Target, a bacterial BolA family transcriptional regulator: MAMTIEEIEQFIITAVPDAKIEVTDMGGDGEHYSAVVTAASFKGLSRLAQHRLVYDAFGGRMGEELHALKLTTRIAE

Starting antibody Fv: VH: QVQLQESGPGLVKPSETLSLTCAVSGHSFKDDEEYGWIRQPPGRGLEWIGSIDTEEDIETNPSLKSRATISVDTSKNQFSLKLNSVTAADTAVYYCARSFDDYSQFGYWGQGTLVTVSS VL: DIQLTQSPSFLSASVGDRVTIICRASQGIIKLFAWYQQKPGKAPKLLIYAADKLQSGVPSRFSGSGSGTEFTLTISSLQPEDFATYYCQQGLLIPLTFGQGTKVEIK

The site comprised target loop residues K43 to S46, helical residues R47, L48, A49, R52, L53 and Y55, and K70 on a strand. Antibody residues are labelled HC (heavy chain) or LC (light chain), numbered sequentially along each; unlabelled residues are the target's. All structures and outcomes here were computed, and none was measured in a lab.

Initially, acidic HC residues surrounded R47 and reached K70, CDR-H3 and CDR-L1 lay against the helix, and CDR-L3 followed the loop. Each design was compared with its parent, the best design up to that point.

## Design 1: CDR-L1

LC K31→F and LC L32→M replaced a lysine lying against the like-charged R52 and a leucine touching L48, A49 and R52. Predicted binding was much weaker. No reliable pose emerged, so neither mutation could be singled out.

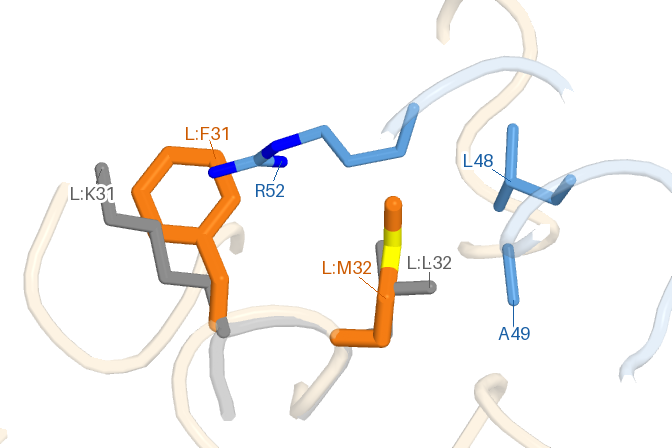
LC K31→F and LC L32→M overlaid on the parent's pose near L48, A49 and R52, with old side chains gray, new ones orange and target residues blue. Each close-up shows one of several predicted models, with close polar atoms joined by dashes; the description keeps to bonds found in a majority of the models.

## Design 2: CDR-H2 and CDR-L3

HC E59→D shortened a side chain that contacted S46 and R47 and hydrogen-bonded to the R47 backbone. LC L92→I changed a residue paired backbone to backbone with S46. The modelled interface deteriorated, and its geometry was uncertain. Aspartate may have fallen short, or the branched isoleucine may have disturbed the pairing.

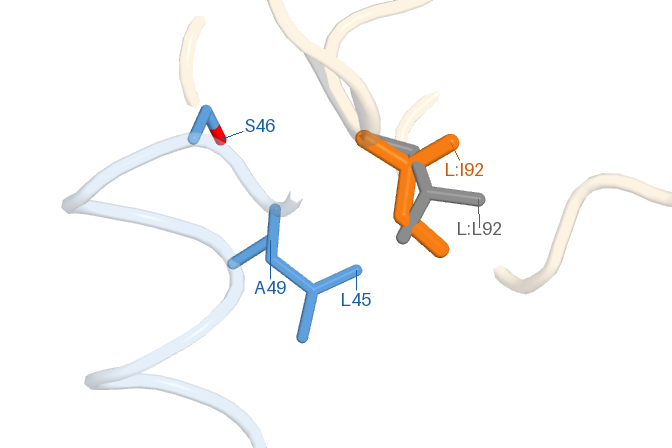
LC L92→I beside L45, S46 and A49.

## Design 3: CDR-L3

LC L92→F revisited the backbone partner of S46 alone. Predicted binding was essentially unchanged. The hydrogen bond survived and the ring reached L45 and A49, while LC I30 replaced LC K31 against R52. A bond made by the backbone could apparently tolerate a larger side chain.

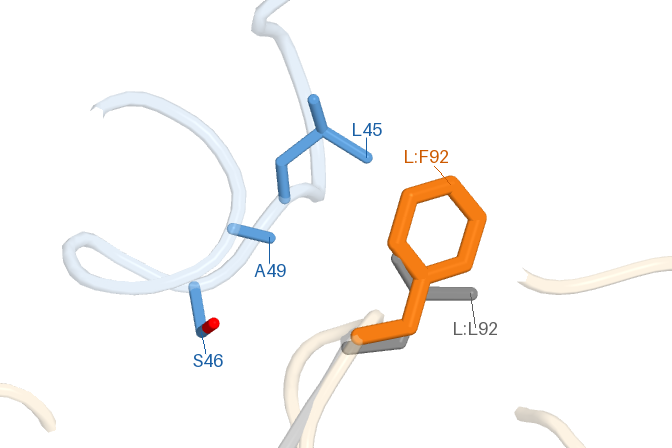
LC L92→F with L45, S46 and A49.

## Design 4: CDR-H3

HC D102→G, HC Y103→T and HC S104→N altered residues that respectively touched Y55, rested on R52 and grazed L48. The combination was predicted to weaken binding sharply. The model could not place the antibody dependably; shrinking two neighbouring side chains may have removed too much support along the helix.

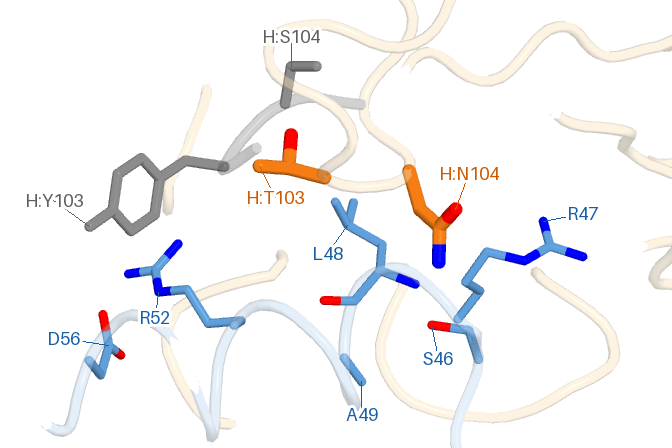
HC Y103→T and HC S104→N overlaid on the parent's pose near S46 to A49, R52 and D56.

## Design 5: CDR-H3 and CDR-L1

HC S104→G and LC K31→G removed side chains that brushed L48 and lay against R52, respectively. Predicted binding fell steeply, leaving no trustworthy pose. The glycines may have loosened both loops, outweighing any relief of charge repulsion.

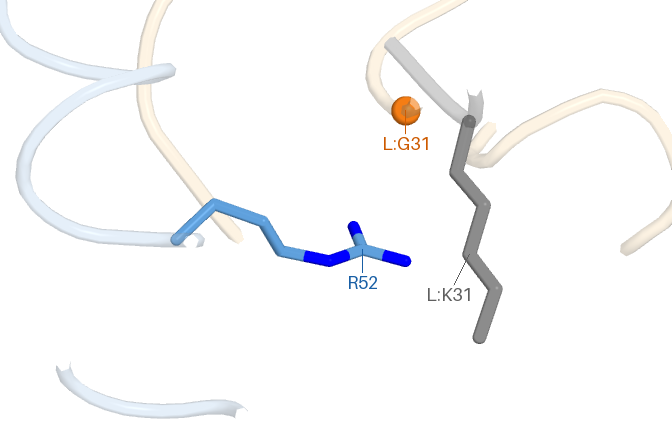
LC K31→G overlaid on the parent's pose beside R52.

## Design 6: CDR-L3

LC L96→F enlarged a residue in only marginal contact with S46. The modelled interface deteriorated badly, and no binding mode stood out. That faint contact does not explain the loss, though this position usually lies where the antibody's chains meet and a ring might have crowded them.

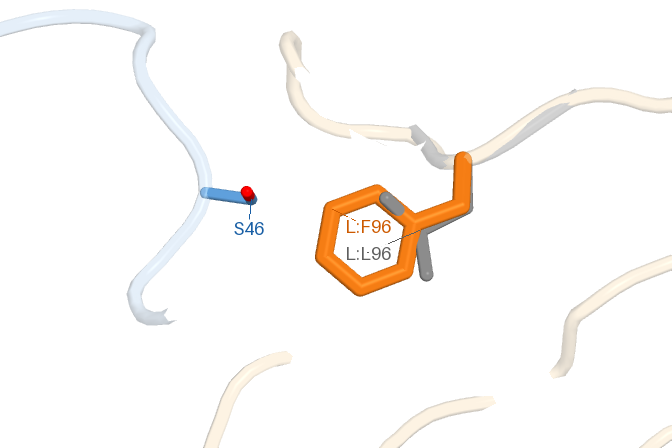
LC L96→F overlaid on the parent's pose near S46.

## Design 7: CDR-H2, CDR-H3 and CDR-L3

HC D53→P, HC Y103→F and LC L93→Y replaced, in order, a salt-bridge partner of R47, a ring on R52 and a leucine on L45. Predicted binding was weaker, with an uncertain pose. Proline removed a charge and constrained the backbone, making it a plausible but unproven cause.

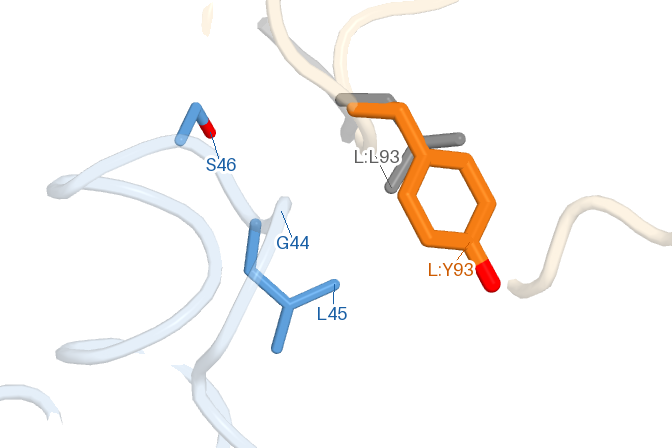
LC L93→Y near G44, L45 and S46.

## Design 8: CDR-H2 and CDR-L3

HC D57→N neutralized an aspartate at the fringe of R47. LC I94→L reshaped a residue that touched S46 and paired with the G44 backbone. Together they were predicted to weaken binding. Without a dependable pose, lost attraction could not be distinguished from a poorer loop fit.

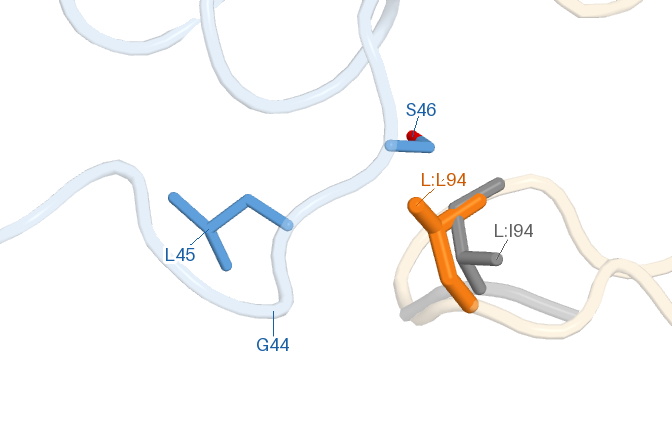
LC I94→L alongside G44, L45 and S46.

## Design 9: CDR-L1

LC K31→Y exchanged the positive charge next to R52 for a polar ring. The modelled interface was about as good as before. Tyrosine hydrogen-bonded to R52 and D56, yet brought no clear gain, perhaps because such bonds merely replaced ones to water. The starting antibody remained the parent.

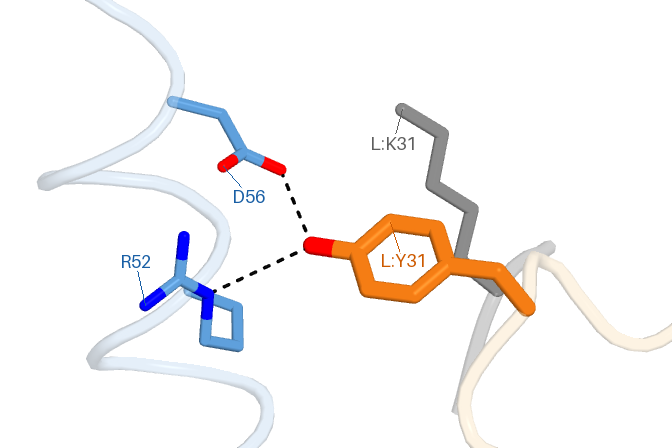
LC K31→Y with R52 and D56.

## Design 10: CDR-H1

HC E34→R reversed the charge of a residue salt-bridged to R47. Predicted binding was stronger, and this became the parent. The arginine lay against R47 despite their like charges. HC D57 took over from HC D53 in bridging to R47, and LC K31 left R52. The rearrangement may have compensated for the repulsion, but these contacts do not clearly explain the gain.

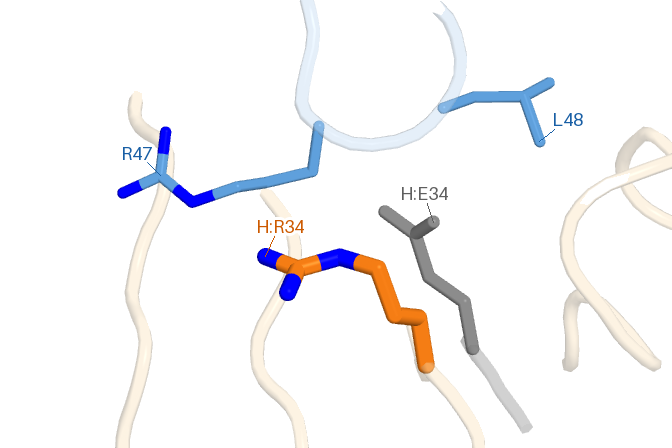
HC E34→R near R47 and L48.

## Design 11: CDR-L1 and CDR-L3

LC L32→F and LC L93→R replaced leucines, the first touching L48, A49 and R52, the second L45. The modelled interface improved, and both mutations were carried forward.

Phenylalanine covered A49, R52 and L53, while arginine stretched along G44 and L45. Elsewhere, HC R34 reached L48, LC L92 reached L45, and HC Y103 hydrogen-bonded to D56. Broader coverage of helix and loop probably helped, although the credit could not be divided.

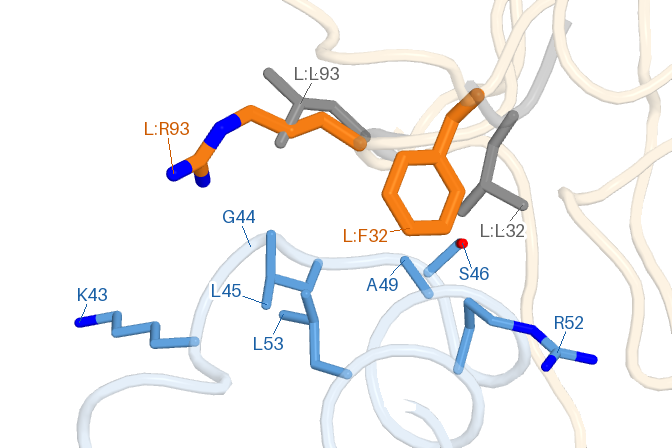
LC L32→F and LC L93→R with K43 to S46, A49, R52 and L53.

## Design 12: CDR-H1 and CDR-H3

HC R34→D changed the arginine lying on R47 and L48, and HC S99→T enlarged a serine that skimmed L48. HC D102→L replaced an aspartate by then salt-bridged to R52. The set was predicted to strengthen binding and became the new parent.

HC D34 formed a salt bridge with R47 and joined HC T99 against L48, while HC L102 settled on Y55. HC D53 regained its bridge to R47 as HC D57 lost its own. The HC D32 backbone also bonded to R47, and HC Y103 released D56. Charge pairing and nonpolar contact may both have contributed, but no mutation was tested alone.

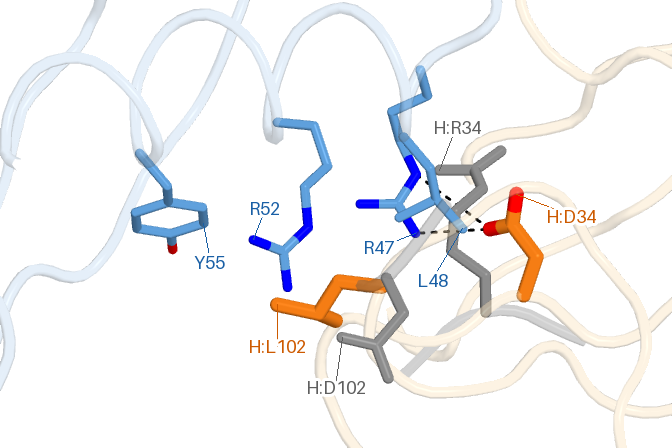
HC R34→D and HC D102→L with R47, L48, R52 and Y55.

## Design 13: CDR-H1, CDR-H3 and CDR-L3

HC E33→M and LC L96→K changed residues at the edges of R47 and S46, respectively, and HC L102→E replaced the leucine on Y55. Predicted binding was far weaker. HC M33 and LC K96 stayed peripheral, HC E102 formed a salt bridge with R52 instead of touching Y55, and LC F32 lost L53. Reduced nonpolar contact, or a charge buried between the antibody's chains, could have outweighed the new bridge.

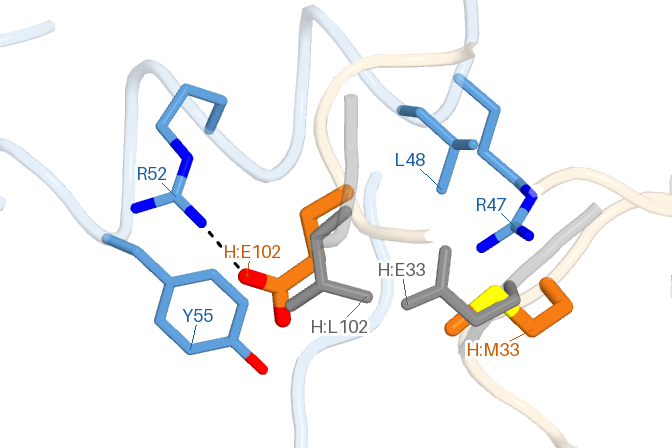
HC L102→E and HC E33→M near R47, L48, R52 and Y55.

## Design 14: CDR-H2 and CDR-H3

HC E59→Y replaced the glutamate that touched S46 and bonded to the R47 backbone. HC D101→Q altered a residue whose own backbone bonded to R52. The modelled interface deteriorated markedly. Tyrosine still touched and hydrogen-bonded to R47, but the contacts with S46 and the R47 backbone were gone, and glutamine hardly reached R52. Losing these anchors, along with negative charge near the arginines, probably mattered.

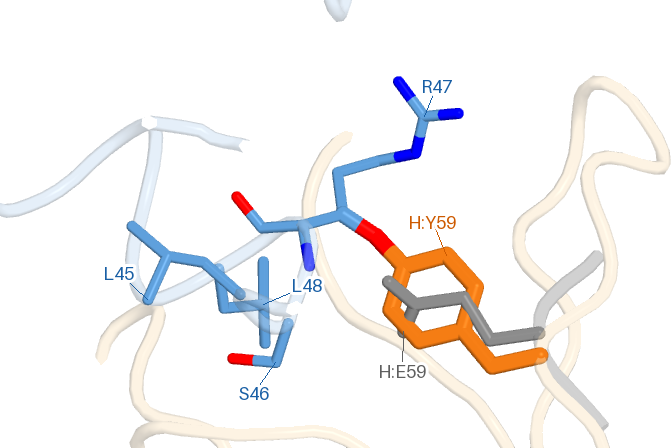
HC E59→Y beside L45, S46, R47 and L48.

## Design 15: CDR-H1

HC D31→S changed a residue that no longer had a stable target contact, and HC E33→D shortened one that grazed R47. Predicted binding held level. Serine made no lasting contact and aspartate remained marginal, consistent with both lying at the rim.

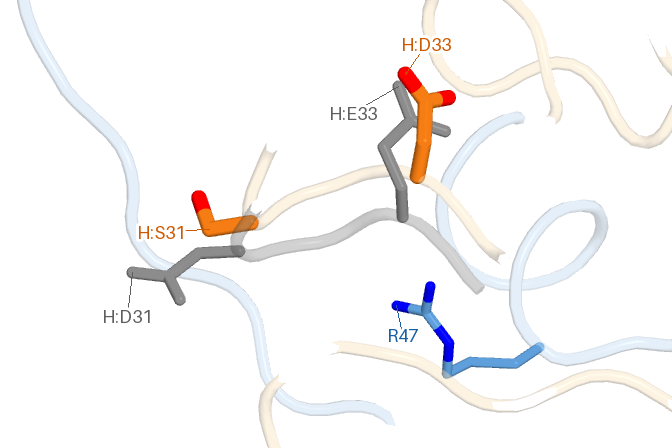
HC E33→D and HC D31→S near R47.

## Design 16: CDR-L3

LC G91→R and LC L92→T changed residues whose backbones bonded to S46; the leucine also touched L45. The pair was predicted to weaken binding severely, and no credible pose resulted. Arginine may not have fitted the space left by glycine. Threonine, like the earlier isoleucine at LC 92, branches near the backbone, though neither was tested alone.

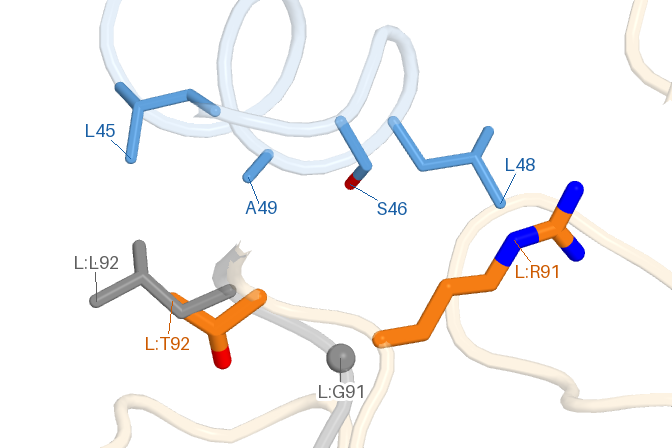
LC L92→T and LC G91→R with L45, S46, L48 and A49.

## Design 17: CDR-H1

HC D31→S again replaced the uninvolved aspartate, this time alongside HC D32→G, where the backbone bonded to R47. The modelled interface neither improved nor deteriorated appreciably. Glycine kept that bond and serine stayed disengaged, suggesting both acidic side chains were dispensable.

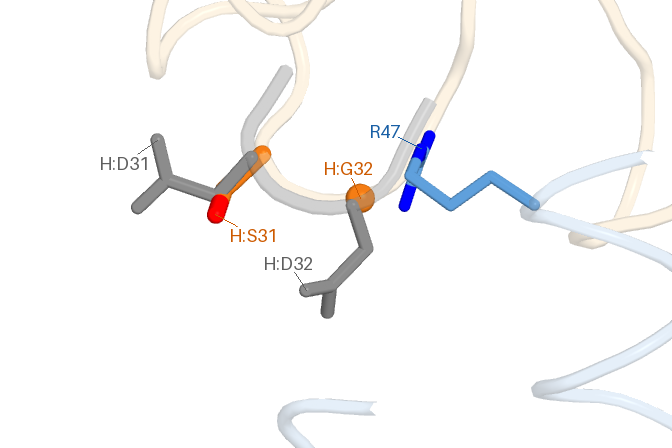
HC D32→G and HC D31→S near R47.

## The resulting antibody

Design 12 was best overall, with a confidently modelled interface and much stronger predicted binding than the start. It carried HC E34→D, HC S99→T, HC D102→L, LC L32→F and LC L93→R.

Final sequences: VH: QVQLQESGPGLVKPSETLSLTCAVSGHSFKDDEDYGWIRQPPGRGLEWIGSIDTEEDIETNPSLKSRATISVDTSKNQFSLKLNSVTAADTAVYYCARTFDLYSQFGYWGQGTLVTVSS VL: DIQLTQSPSFLSASVGDRVTIICRASQGIIKFFAWYQQKPGKAPKLLIYAADKLQSGVPSRFSGSGSGTEFTLTISSLQPEDFATYYCQQGLRIPLTFGQGTKVEIK

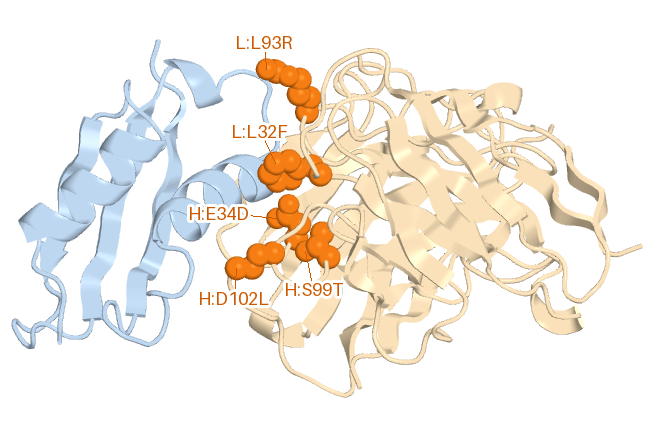
The whole final complex, with the target pale blue, the antibody pale orange and side chains that differ from the start as orange spheres.

## What the target wants

The predictions favored a largely acidic pocket for R47, formed by HC D34, HC D53, HC D57 and HC E59, with HC E55 pairing with K70. Arginine also served at HC 34, so charge alone did not decide that position.

Along the helix, they favored nonpolar or aromatic surfaces: HC T99 on L48, HC L102 on Y55, HC Y103 on R52, and LC F32 across A49, R52 and L53. The target loop was held mainly by backbone hydrogen bonds from LC G91, LC L92 and LC I94, with HC S104 bonding to S46 and the long LC R93 reaching the K43 backbone.

LC 31 tolerated tyrosine, LC 92 phenylalanine, and HC 31 to 33 smaller residues, all without predicted gain. The clearest change to avoid was a ring at LC 96. Combined mutations also argued, less specifically, against replacing HC E59, adding bulk at LC 91, branching near the backbone at LC 92, or stripping side chains from CDR-H3. New polar contacts to R52 did not by themselves ensure stronger predicted binding.